Interviewer: A phenylalanine on a strand near the C-terminus marks this site on molybdopterin converting factor subunit 1, our target for a 69-residue helical minibinder.

The target sequence is: MTNKTKQTQTSASKFSLHLLYFASLADTLGRPSETLTPNKNITSVAELRQYLQQHDSRWASAAQGATILCAVNQTVARDDTPLRNGDEVAFFPPVTGG

The starting binder is: DFIEEFRREVERRAAGGSPEMRYARRLGASFIDEARELVEERGDERAARELLDTFRLVLPDLIRRAAAR

The two are predicted to dock like this:
């Protein structure tokens, strides 16, 4: 009678990110924002970019010609910027010309 | 100083108490901090100007979303 099951409720530990798409990105992706709930933790901006490009051909197409800049929680971010549950990630279209 | 001119531009265009305007000013401050780092650590004024131009590109969209609410 030592059945000490450590089974935690998966709904209580869902990983999610709030993604915002500005300007032409919203048009390209067909939406101004979304809540992403991947099957695994995404721990950095680099992993997030890879995940989105693998799961959405419009995302892959948008990234093909230039780097899509992002900010995490209103702070300009780099590919090694860590991501945590509930983070807000904003994406900005590339600058075309000066 | 082009970064200071950008700061004033953001303050003028994103004035007001709406959540979107406060978001825009806070985000603009982060772009300013990054642009100063590019100039001071790398001497890369072109990269700094491109970064600030990215923010200029999205600013009308931020204002438009606030107006649509």
């Amino acid at each position: 009678m030592t059945n000490k099951t450590k089974q935690t409720q998966t709904s209580a530990s869902k990983f999610s990110l709030h993604l915002l798409y500005f300007a032409s990105l919203a048009d390209t992706l067909g939406r101004p924002s979304e809540t992403l709930t991947p099957n695994k933790n995404i721990t950095s901006v680099a992993e997030l970019r890879q995940y989105l490009q693998q799961h959405d051909s419009r995302w892959a197409s948008a990234a093909q010609g230039a780097t899509i800049l992002c900010a995490v929680n209103q702070t300009v971010a780099r590919d090694d910027t860590p991501l945590r549950n509930g983070d807000e990630v904003a994406f900005f279209p590339p600058v075309t010309g000066g | 100083d082009f970064i200071e001119e950008f700061r004033r531009e953001v303050e003028r265009r994103a004035a007001g108490g709406s959540p979107e305007m406060r978001y825009a000013r806070r985000l603009g401050a982060s772009f300013i901090d990054e642009a100063r780092e590019l100039v001071e650590e790398r001497g890369d004024e072109r990269a700094a100007r491109e970064l600030l131009d990215t923010f200029r590109l999205v600013l009308p969209d931020l204002i438009r979303r606030a107006a649509a609410r």

How do they meet?

Designer: That phenylalanine, target F92, lies against the binder's second and third helices, on a nonpolar surface shared with target F22, L69 and V76. Every structure and binding effect discussed here is computed rather than measured.

Interviewer: What does Y23F+E34K+L62F do to the binder?

Designer: It makes a poorer predicted binder. Without its hydroxyl, binder residue 23 loses a hydrogen bond to target E88, while K34 replaces a salt bridge to target R78 with a like charge. F62 still touches target F22. Either polar loss could matter, but neither is isolated.

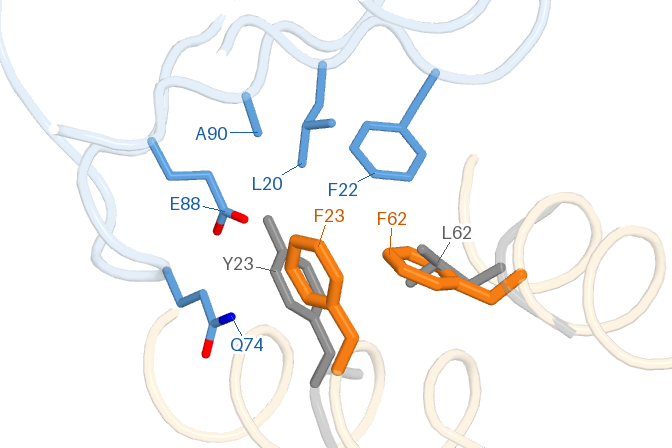
Y23F and L62F near target L20, F22 and E88, with old side chains gray, new ones orange and target residues blue. In every panel, a dashed line is a polar contact in that particular model; the discussion ignores those that don't recur across predictions.

Interviewer: And L27A+L51M+L57F?

Designer: This mutant is also a poorer predicted binder than the start. A27 no longer reaches target F92, M51 only grazes target L69, and F57 leaves target P93. Thinner packing across both helices probably explains it.

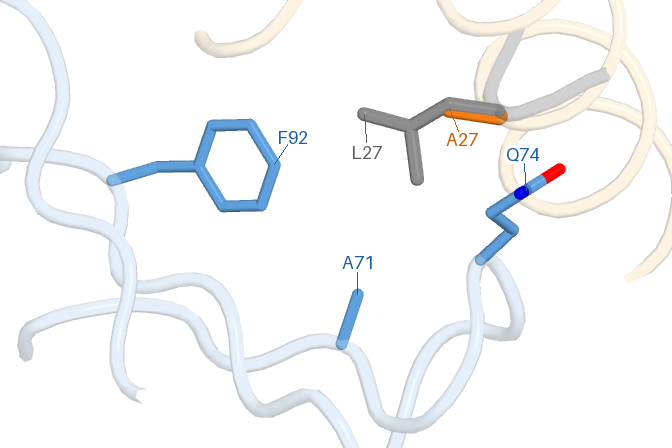
L27A beside target A71, Q74 and F92.

Interviewer: What about F31Y, in the second helix?

Designer: A far poorer predicted binder results. Binder F31 nestles against target L69, V76 and F92, where a hydroxyl may be costly to bury. The mutant cannot be placed reliably, so its contacts are unknown.

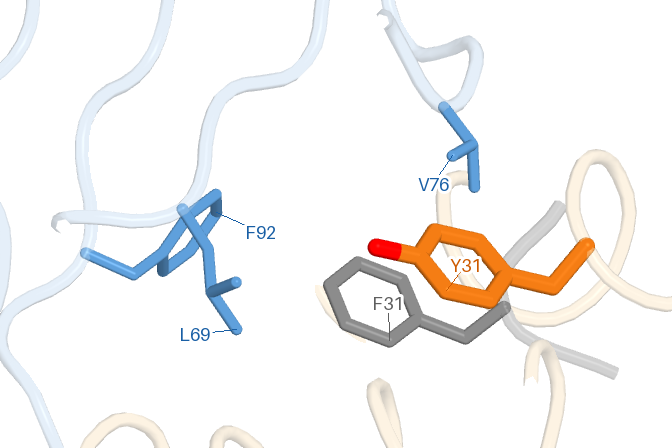
F31Y with target L69, V76 and F92.

Interviewer: How does L62W fare, in the third helix?

Designer: It is a poorer predicted binder. Both leucine and tryptophan rest on target F22, so the contacts don't explain the difference.

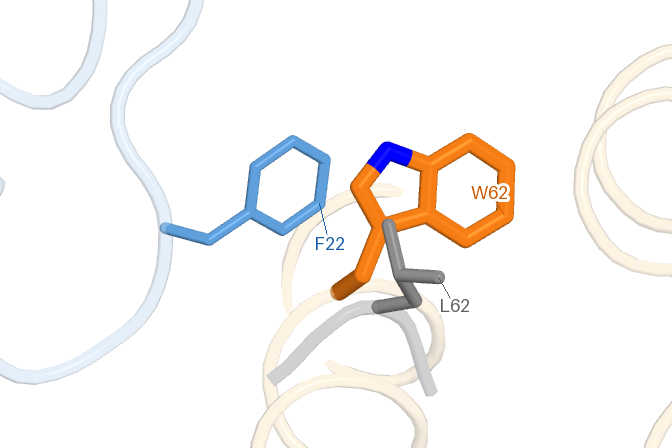
L62W next to target F22.

Interviewer: And D61L?

Designer: That gives a far poorer predicted binder. Leucine still touches target A23 but cannot make aspartate's hydrogen bond to its backbone. Binder Y23 also loses target E88, and binder F31 loses target F92, suggesting that this bond helps seat the whole interface.

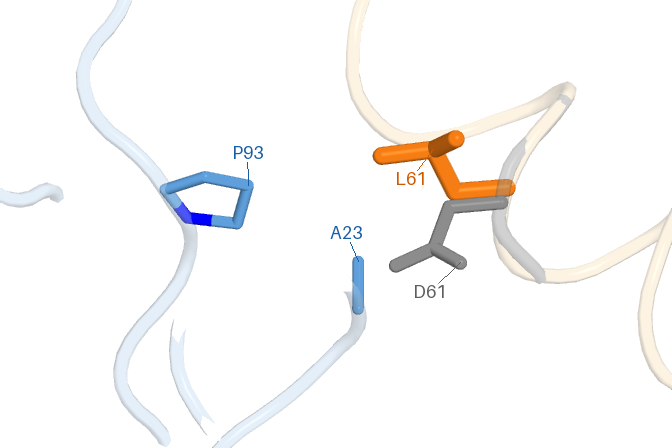
D61L near target A23 and P93, with the old binder laid onto the new pose.

Interviewer: What happens with F31E?

Designer: The mutant is a far poorer predicted binder, with no dependable placement. Glutamate brings charge to a position facing nonpolar target side chains. Together with the tyrosine result, that suggests polar groups are unwelcome here.

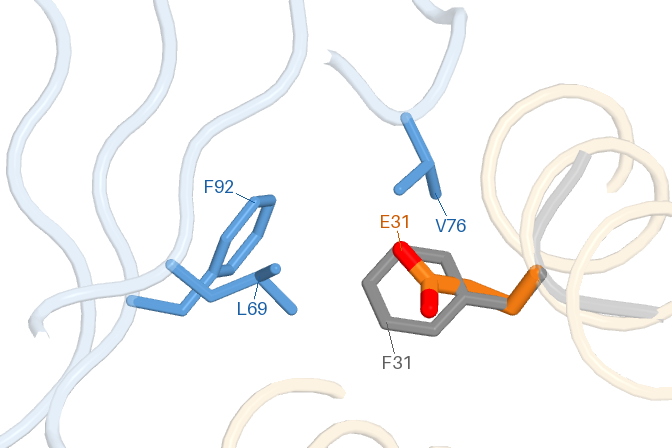
F31E laid onto the earlier pose, beside target L69, V76 and F92.

Interviewer: And V58M?

Designer: It yields a poorer predicted binder. Valine spans target F22 and F92, whereas methionine keeps only F92, and binder Y23 and T54 lose contacts too. A compact, branched side chain seems to fit better between the rings.

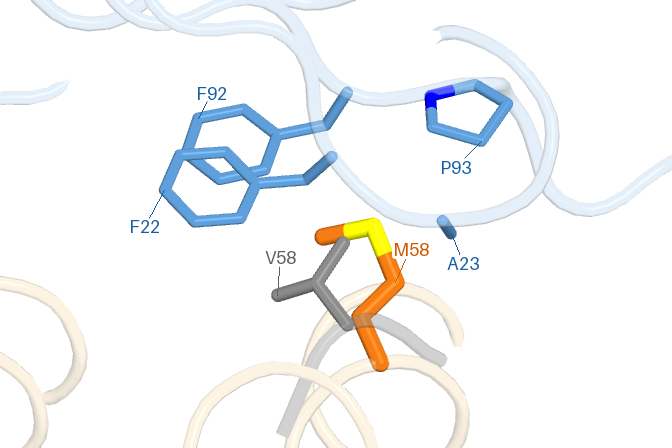
V58M among target F22, A23, F92 and P93.

Interviewer: What about T54I?

Designer: This is a better predicted binder and becomes the working design. Isoleucine, on the third helix, keeps threonine's contacts with target L69 and F92 and adds target V95. Trading a hydroxyl for more hydrocarbon plausibly suits that greasy patch.

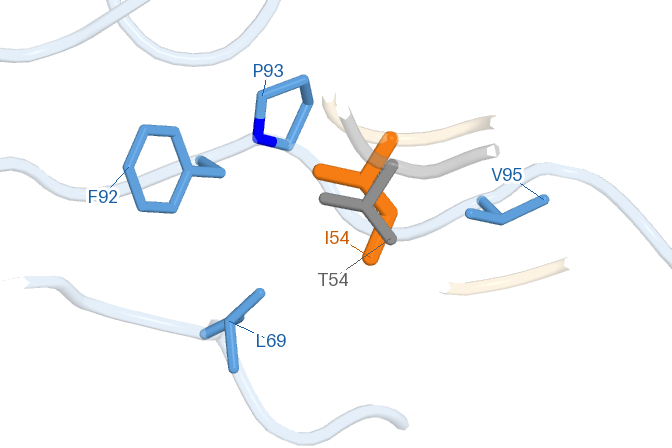
T54I with target L69, F92 and V95.

Interviewer: And L57Q on top of that?

Designer: It is a poorer predicted binder than the working design. Leucine lies against the ring of target P93, while glutamine only brushes that loop and target A23, which may cost nonpolar packing.

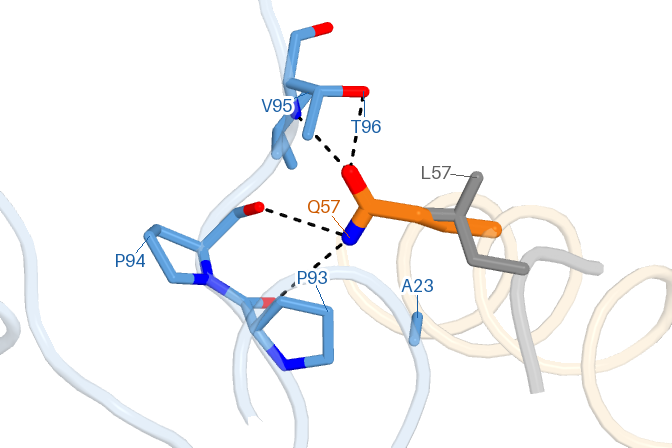
L57Q near target A23, P93, P94 and V95.

Interviewer: What does G28A do?

Designer: It makes a better predicted binder and joins T54I in the working design. Neither residue steadily touches the target, so contacts offer no explanation. Alanine favors helices more than glycine does and may steady the second helix.

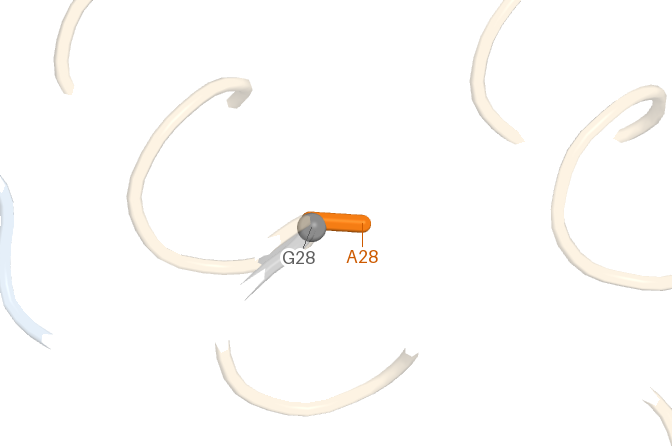
G28A, with no target residue close enough to draw.

Interviewer: How does L57Q fare with A28 present?

Designer: Again it is a poorer predicted binder. Glutamine now hydrogen-bonds to the backbone of target P93 and P94, but that apparently fails to repay leucine's lost packing against target P93 and V95.

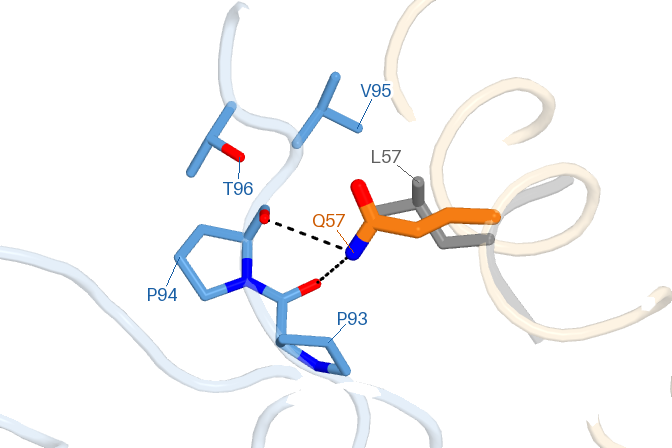
L57Q beside target P93, P94, V95 and T96.

Interviewer: And L27Q+F31Y+R65Q?

Designer: A far poorer predicted binder emerges, its position on the target uncertain. In the working design, L27 and F31 cover target F92, while R65 bonds to the backbone of target Y21 and leans on target F22. F31Y was damaging alone and may contribute, but the shares are unclear.

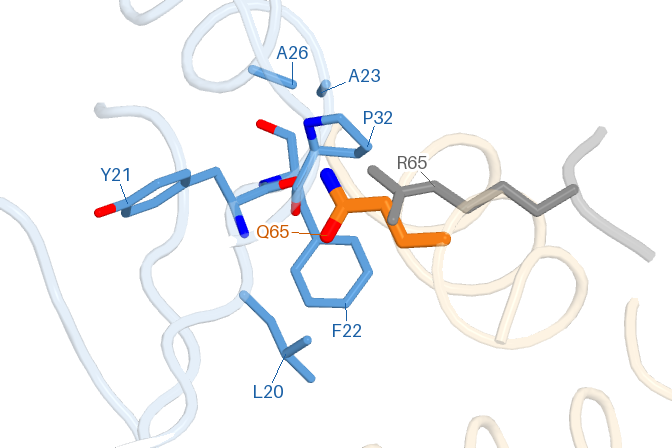
R65Q laid onto the earlier pose, near target Y21 and F22.

Interviewer: What about R8E+E50Q+P60A?

Designer: This mutant is a better predicted binder, and all three substitutions are carried forward. Binder E50 only skimmed target V95, and none of the new residues holds a target contact. Removing proline may regularize the third helix, or the altered charges may help; no single substitution can take the credit.

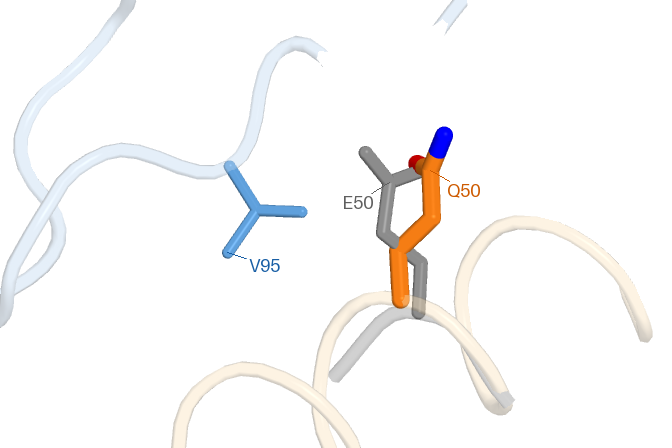
E50Q near target V95.

Interviewer: And L57F by itself?

Designer: It gives a poorer predicted binder. Phenylalanine gives up leucine's contact with target P93 and merely grazes target A23, so being hydrophobic seems insufficient here.

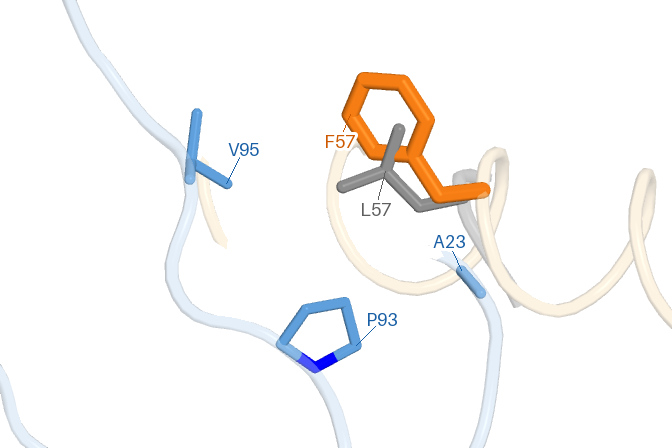
L57F with target A23, P93 and V95.

Interviewer: What does I63K change?

Designer: Predicted binding is about the same, and the working design keeps I63. Neither side chain engages the target, which is consistent with that indifference.

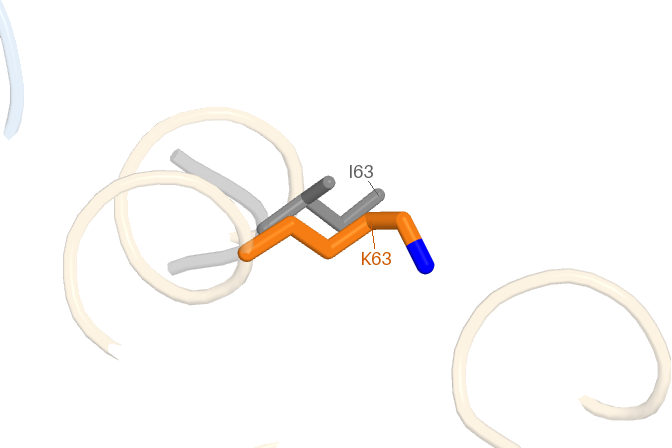
I63K, with no target residue near enough to show.

Interviewer: And E37S+I54H+R65H?

Designer: That is a far poorer predicted binder. S37 drops a salt bridge to target R78, and H54 touches target L69 and V95 but not F92. H65 exchanges target Y21 and F22 for contact with target A23 and a hydrogen bond to target D27. The binder shifts, its F31 leaving target F92 and its L57 leaving target P93. The new contacts apparently cannot compensate.

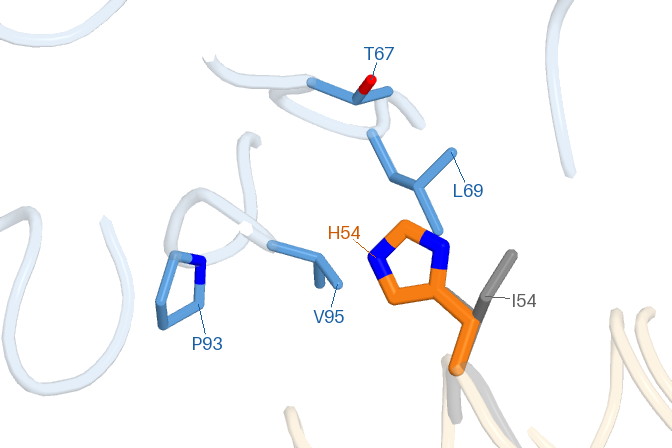
I54H near target L69 and V95, with the old binder laid onto the new pose.

Interviewer: What about L57Q in the current working design?

Designer: It is a comparable predicted binder this time, and leucine stays. Here glutamine lies against target P93 just as leucine does. Across these mutants, keeping that contact seems to matter more than polarity.

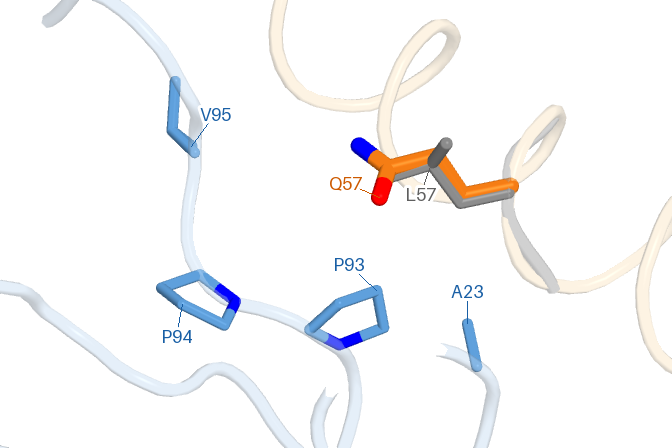
L57Q alongside target A23, P93, P94 and V95.

Interviewer: And Y23T+R26L+L62W?

Designer: The result is a far poorer predicted binder that cannot be positioned with confidence. It removes the Y23 ring that covers target L20, F22 and Q74, and the R26 hydrogen bond to target Q74. It also includes L62W, unfavorable alone earlier, so all three may contribute.

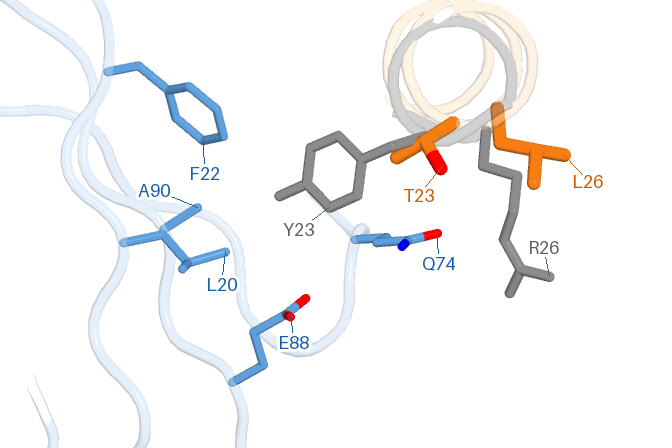
Y23T and R26L near target L20, F22 and Q74.

Interviewer: What happens with A29G?

Designer: Predicted binding is essentially unchanged, so alanine remains. This second-helix position has no lasting target contact either way, and the contacts don't reveal why glycine is tolerated better here than at 28.

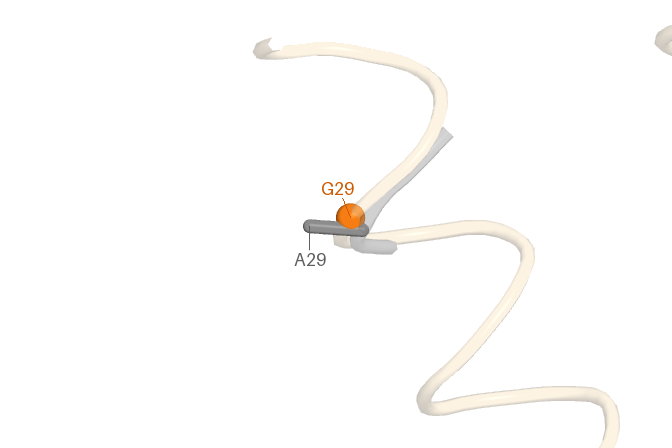
A29G, with no target residue within drawing range.

Interviewer: Which design comes out best overall?

Designer: The one carrying R8E+G28A+E50Q+T54I+P60A. It is a far better predicted binder than the start, with a confidently modelled interface.

Its sequence is: DFIEEFREEVERRAAGGSPEMRYARRLAASFIDEARELVEERGDERAARQLLDIFRLVLADLIRRAAAR

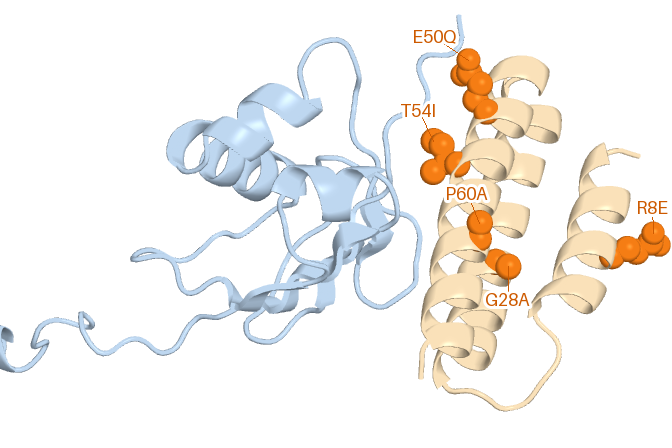
The final complex, with the target pale blue, the binder pale orange and side chains changed from the start as orange spheres.

Interviewer: So what does this target want from a binder?

Designer: The predictions favor a fitted nonpolar core. Binder L27, F31, I54 and V58 surround target F92, while binder Y23, V58 and L62 cover target F22. Position 31 prefers phenylalanine, 54 isoleucine over threonine, 58 compact valine and 62 leucine over tryptophan. Position 57 needs to stay against target P93, which leucine does most consistently.

Around that core, they favor keeping polar partners: binder D61, R65 and S30 for the backbone of target A23, Y21 and V76 respectively, binder R26 for target Q74, and acidic E34 and E37 for target R78. Of these, only D61 is probed alone. Away from the interface, alanine is favored at 28, and possibly at 60. The things to avoid are polar groups at 31, bulkier residues at 57, 58 and 62, losing the hydrogen bond at 61 and, more tentatively, positive charge facing target R78.